Interviewer: The target is a chromosomal replication initiator DnaA C-terminal domain-containing protein from Paracoccus, with this sequence: MTPAQIEEARAIAAQPGRAAVMRAIRDVSAQSGVPVGAIMGHDRRPRIVAARHLAMRVAHDAGVPLAEIGRVMGRDHTSVMHAVRKSPIRTEVRG

The starting minibinder is: PSREFREMLYEFFKFFYRQDPDAERIKRELLEALSEDFEEEGMSREEAWELLEEIAREVEAEQ

Designer: All the structures and outcomes here are computed predictions, and none has been measured in the laboratory.

Interviewer: What does R25Y do in the binder's second helix?

Designer: It scores far below the starting design, which remains the incumbent. Binder R25 has no steady contact with the target here, yet with tyrosine the binder cannot be placed confidently. The contacts don't explain the drop.

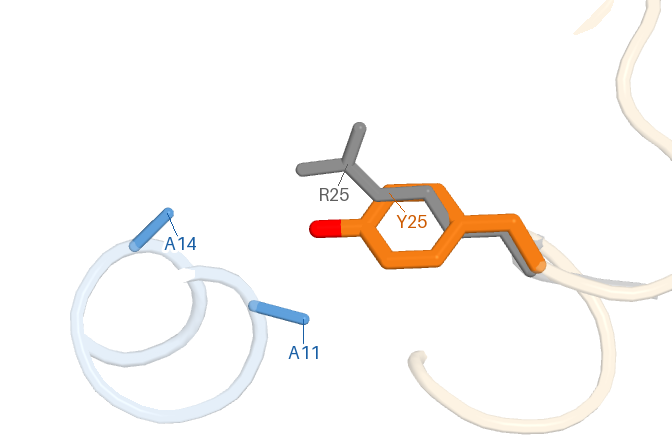
Binder R25Y near target A11 and A14, with the old side chain gray, the new one orange and target residues blue. Only one of the repeated predictions is pictured each time, with dashes for its possible hydrogen bonds; some don't hold up in repeat predictions, and the text doesn't count them.

Interviewer: And E29P, in the same helix?

Designer: That mutant scores below the incumbent. Binder E29 forms a salt bridge with target R18, and with proline the binding arrangement becomes uncertain. Proline removes the negative charge and lacks the backbone NH that a helix uses for hydrogen bonding, so either could contribute.

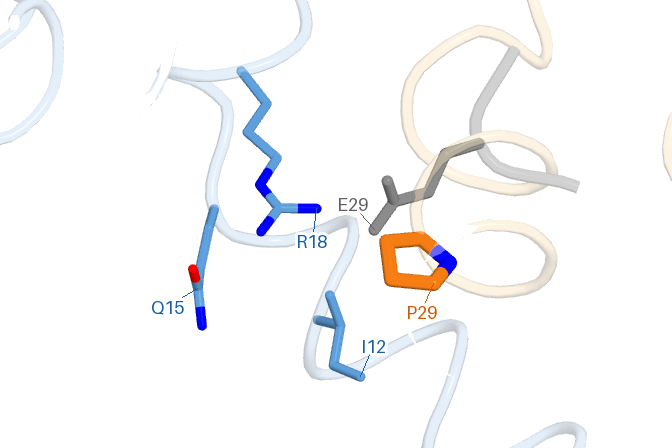
Binder E29P with target I12, Q15 and R18.

Interviewer: How does F15V fare in the binder's first helix?

Designer: It comes in below the incumbent. The ring of binder F15 rests against target M40, while the valine mutant has no reliable placement. Valine may be too short to reach that methionine, and its branching next to the backbone suits a helix poorly.

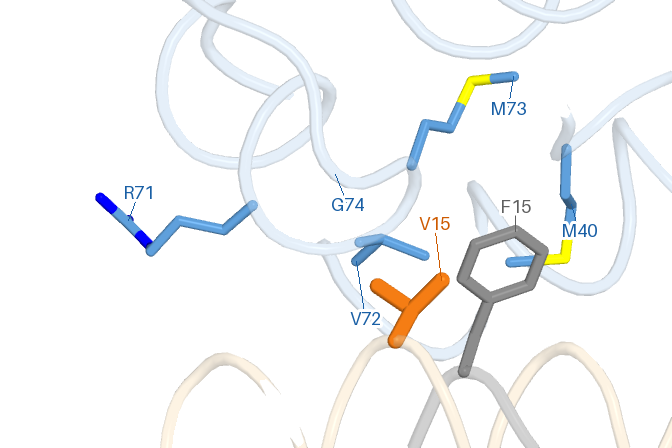
Binder F15V with target M40, R71, V72, M73 and G74.

Interviewer: What about threonine at binder position 29, E29T?

Designer: This also scores below the incumbent, and its position on the target is unclear. Short, neutral threonine cannot replace the salt bridge to target R18. Since proline loses that pairing too, the missing charge is a plausible common cause.

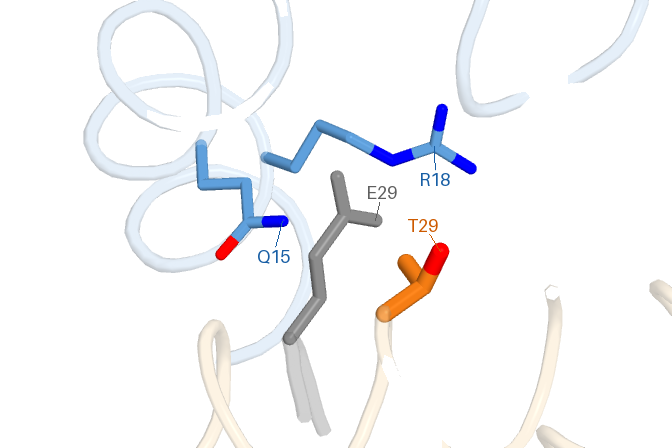
Binder E29T with target Q15 and R18.

Interviewer: What happens with E11S in the first helix?

Designer: The incumbent scores above it. Binder E11 lies against target V36 and G37, a reminder that glutamate offers carbon atoms for packing as well as a charge. Serine may lose that reach or weaken the helix, but the modelled complex is too uncertain to say.

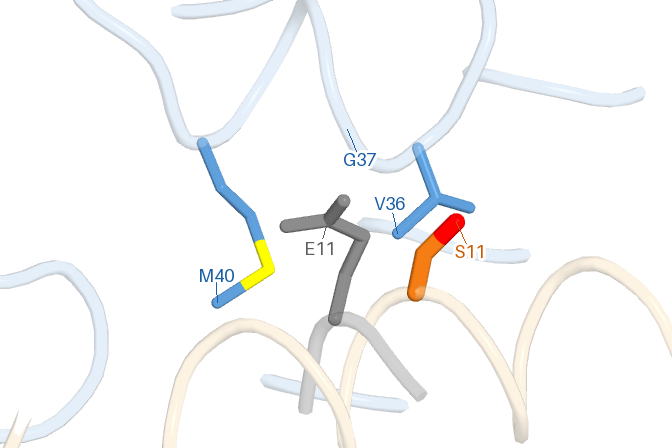
Binder E11S with target V36, G37 and M40.

Interviewer: And F16D, further along that helix?

Designer: It falls far below the incumbent. Binder F16 makes a hydrophobic contact with target M22, and no dependable arrangement emerges with aspartate. A short, charged side chain probably covers the methionine poorly and is costly to shield from water.

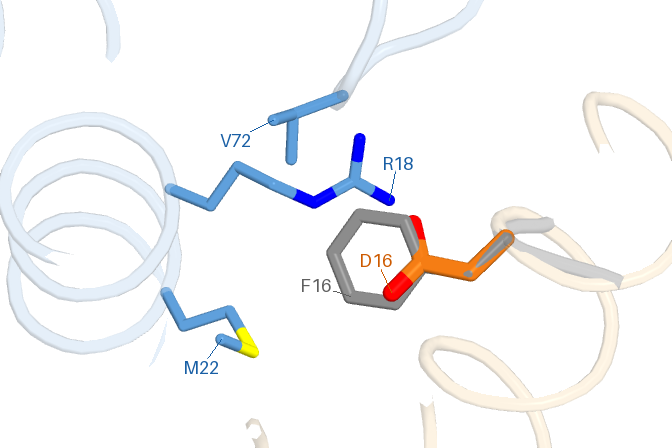
Binder F16D laid onto the earlier design's pose, with target R18, M22 and V72.

Interviewer: What does glutamate do at binder position 15, in F15E?

Designer: It scores about level with the incumbent and is not carried forward. Binder E15 still lies against target M40, as the phenylalanine does. Binder E11 gains hydrogen bonds to the backbone of target V36 and G37, and binder F16 reaches target M40, while binder M8 loses target V36. Taken with the valine result, this suggests that reach or helix compatibility matters more here than an aromatic ring.

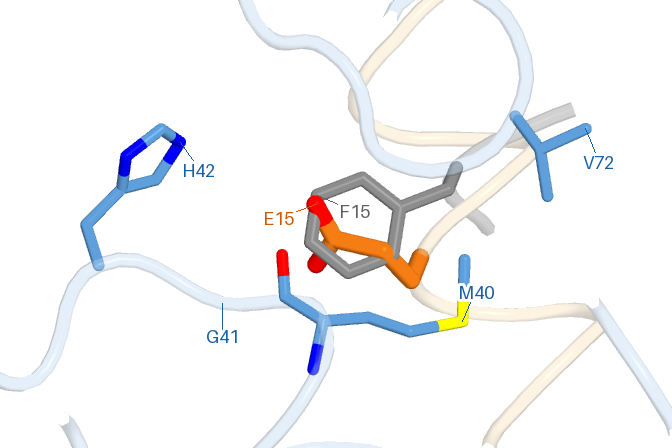
Binder F15E with target M40, G41, H42 and V72.

Interviewer: How about F12I, also in the first helix?

Designer: That scores below the incumbent. Binder F12 sits in a hydrophobic patch made of target M22, I25, V36 and M40. Isoleucine is hydrophobic too, but the mutant cannot be positioned with confidence. Its shorter, branched shape may fit the patch less well.

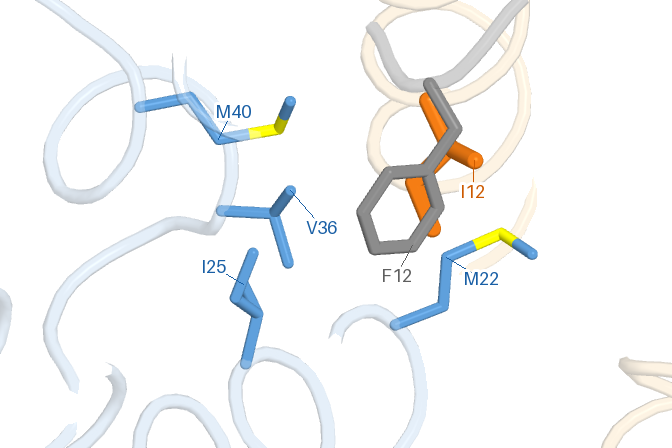
Binder F12I laid onto the earlier design's pose, with target M22, I25, V36 and M40.

Interviewer: And F12Y at the same position?

Designer: Tyrosine puts the design far below the incumbent, with no trustworthy placement. The substitution adds only a hydroxyl to the ring that occupies the hydrophobic patch. A reasonable inference is that this group finds too little room there, or no hydrogen-bonding partner.

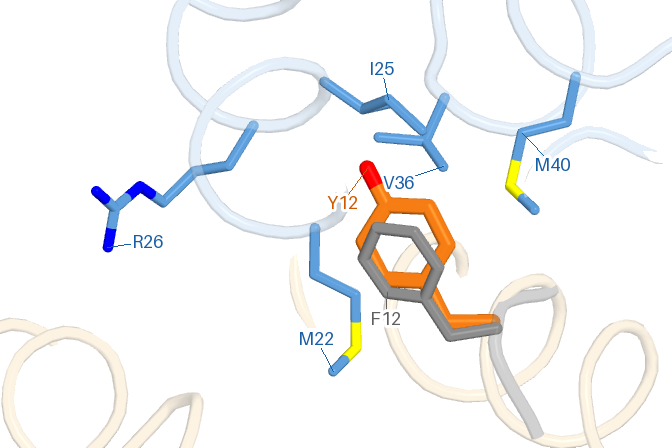
Binder F12Y laid onto the earlier design's pose, with target M22, I25, R26, V36 and M40.

Interviewer: What comes of E50K, in the binder's third helix?

Designer: It scores far above the incumbent and takes its place, so K50 is carried forward. Neither glutamate nor lysine at this position makes a steady target contact. Elsewhere, binder E29 adds packing against target R18, and the backbone of binder A33 gains a hydrogen bond to target R23. The charge reversal might ease repulsion within this acidic binder and help its helices settle, but the contacts don't establish the cause.

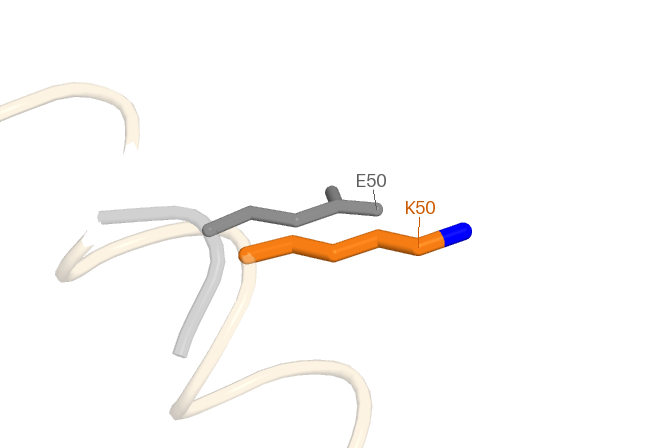
Binder E50K, with no target residue close enough to be drawn.

Interviewer: On that background, what does F12M do?

Designer: The mutant scores above the incumbent and replaces it, carrying M12 along with K50. Binder M12 keeps the ring's contacts with target M22, I25, V36 and M40 and adds target R26. Binder E29 now meets target M22 and binder L34 meets target R26, although binder E11 loses target V36 and G37. Methionine is unbranched, flexible and nonpolar, so it may adapt to the patch in a way that isoleucine and tyrosine do not, though those mutants also lack K50.

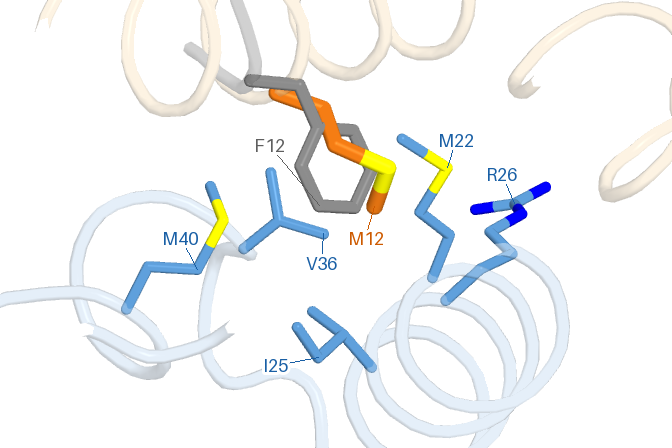
Binder F12M with target M22, I25, R26, V36 and M40.

Interviewer: What about E29Q in the second helix?

Designer: It lands far below the incumbent. Binder E29 at this stage lies against target R18 and M22 and keeps its salt bridge to that arginine, whereas the glutamine mutant gives no convincing complex. Glutamine has nearly the same shape without the charge, which strengthens the inference from proline and threonine that this position needs its negative charge.

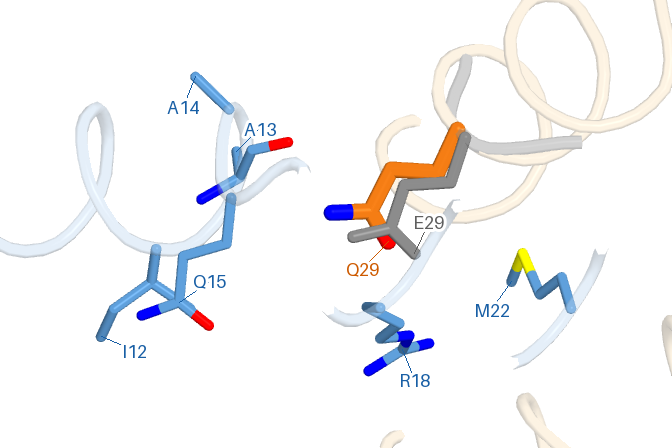
Binder E29Q laid onto the earlier design's pose, with target residues including Q15, R18 and M22.

Interviewer: And R25A, a turn earlier in that helix?

Designer: This one scores above the incumbent, so A25 joins M12 and K50. In the design it replaces, binder R25 sits close to target R18, positive beside positive, while alanine only grazes that residue. Binder D20, in a loop, gains a salt bridge to target R18, binder F16 reaches target M40, and binder E29 reaches target A19. Binder M12 loses target R26, and binder Q19 loses a hydrogen bond to the backbone of target V72.

Relief of repulsion may help, but tyrosine also removes the charge and scores far below the starting design. Alanine's small size, its preference for helices or the changed background could account for the difference.

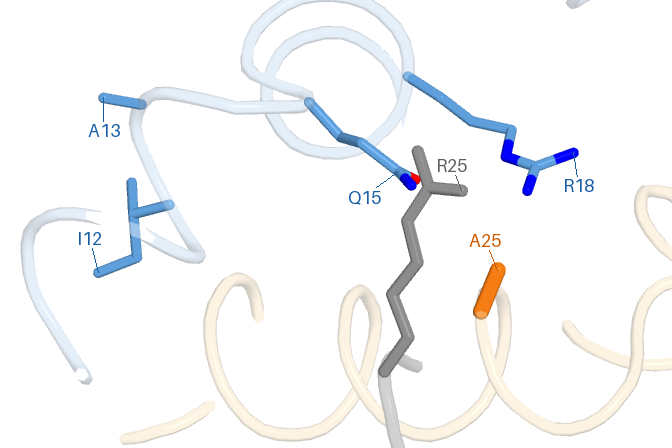
Binder R25A with target I12, A13, Q15 and R18.

Interviewer: How does M8V do in the first helix?

Designer: It scores about the same as the incumbent, which keeps M8. Both side chains lie against target R26 and V36, so a smaller hydrophobic residue appears able to do the same job.

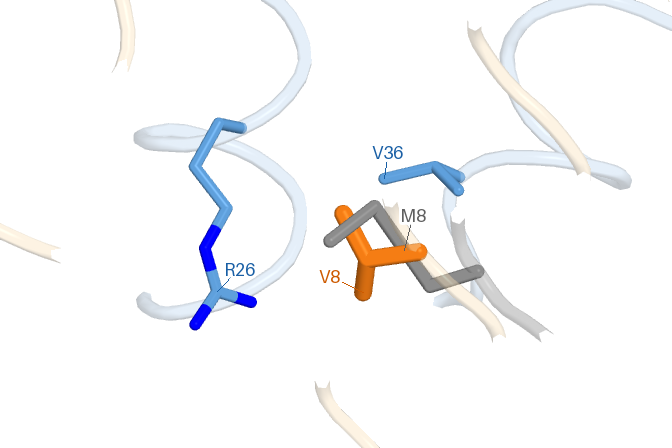
Binder M8V with target R26 and V36.

Interviewer: What about methionine at binder position 16, F16M?

Designer: The result is far below the incumbent. Binder F16 by now touches target R18, M22, M40 and V72, and with methionine the binder's placement is in doubt. Since both aspartate and methionine fare badly here, the broad, rigid ring probably supplies something that hydrophobicity alone does not.

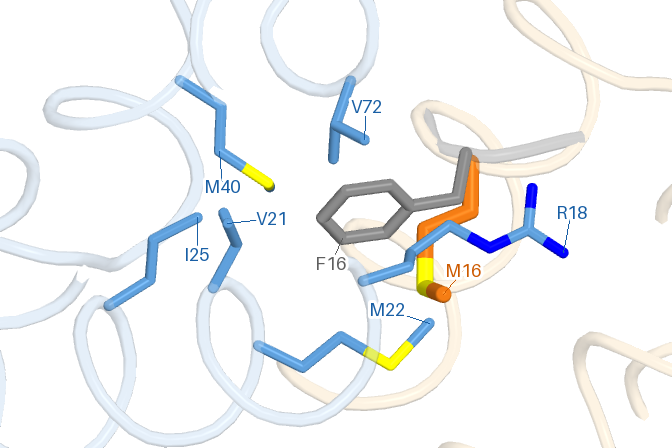
Binder F16M laid onto the earlier design's pose, with target R18, V21, M22, I25, M40 and V72.

Interviewer: And D37W in the second helix?

Designer: That mutant scores far below the incumbent. Binder D37 rests against target R26 and forms a salt bridge with it, while tryptophan leaves the complex unresolved. Lost charge pairing and added bulk are both plausible causes, and this substitution cannot separate them.

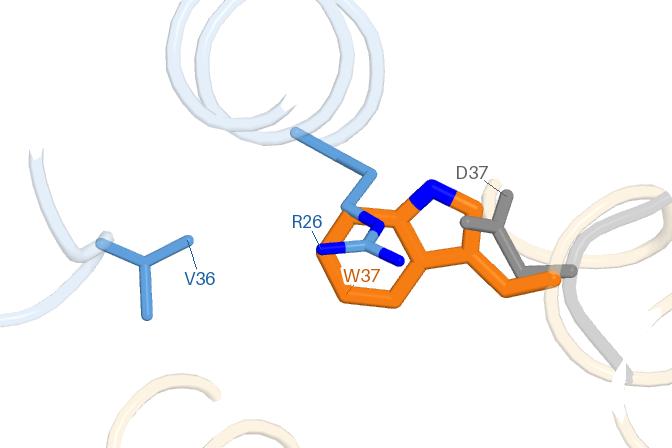
Binder D37W laid onto the earlier design's pose, with target R26 and V36.

Interviewer: Which design is best overall?

Designer: The one carrying E50K, F12M and R25A. It scores far above the starting design, and its interface is predicted with confidence. Its sequence is: PSREFREMLYEMFKFFYRQDPDAEAIKRELLEALSEDFEEEGMSREEAWKLLEEIAREVEAEQ

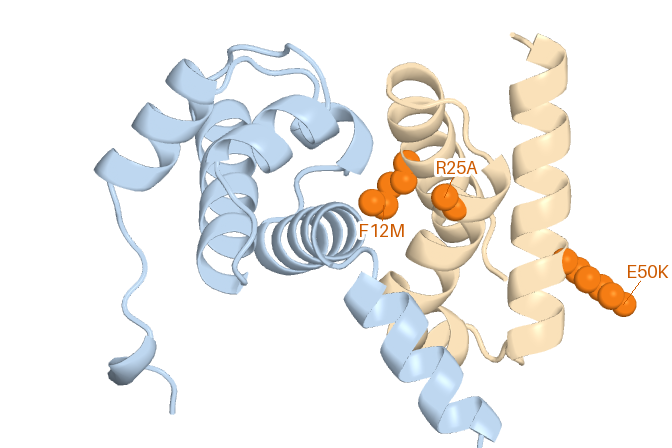
The whole final complex, with the target pale blue, the binder pale orange and the side chains that differ from the start as orange spheres.

Interviewer: What does this target want from a binder?

Designer: The predictions favor a hydrophobic center flanked by acidic side chains. On the binder's first helix, that means flexible methionine at position 12 against target M22, I25, V36 and M40, and phenylalanine at 16 against target R18, M22, M40 and V72. Binder position 8 accepts methionine or valine, and position 15 accepts phenylalanine or glutamate, both of which reach target M40. From the second helix, binder L30, A33 and L34 meet target M22, A19 and R26 respectively, though no substitution tests them.

Around that center, the predictions favor binder E29 and D20 paired with target R18, and binder D37 paired with target R26. They also favor a small alanine at binder position 25 and, away from the interface, lysine at 50.

The binder changes they disfavor are removing the charge at 29, putting tryptophan at 37, giving up the ring at 16, placing isoleucine or tyrosine at 12, and using valine at 15. On the starting design, serine at 11 and tyrosine at 25 are disfavored too.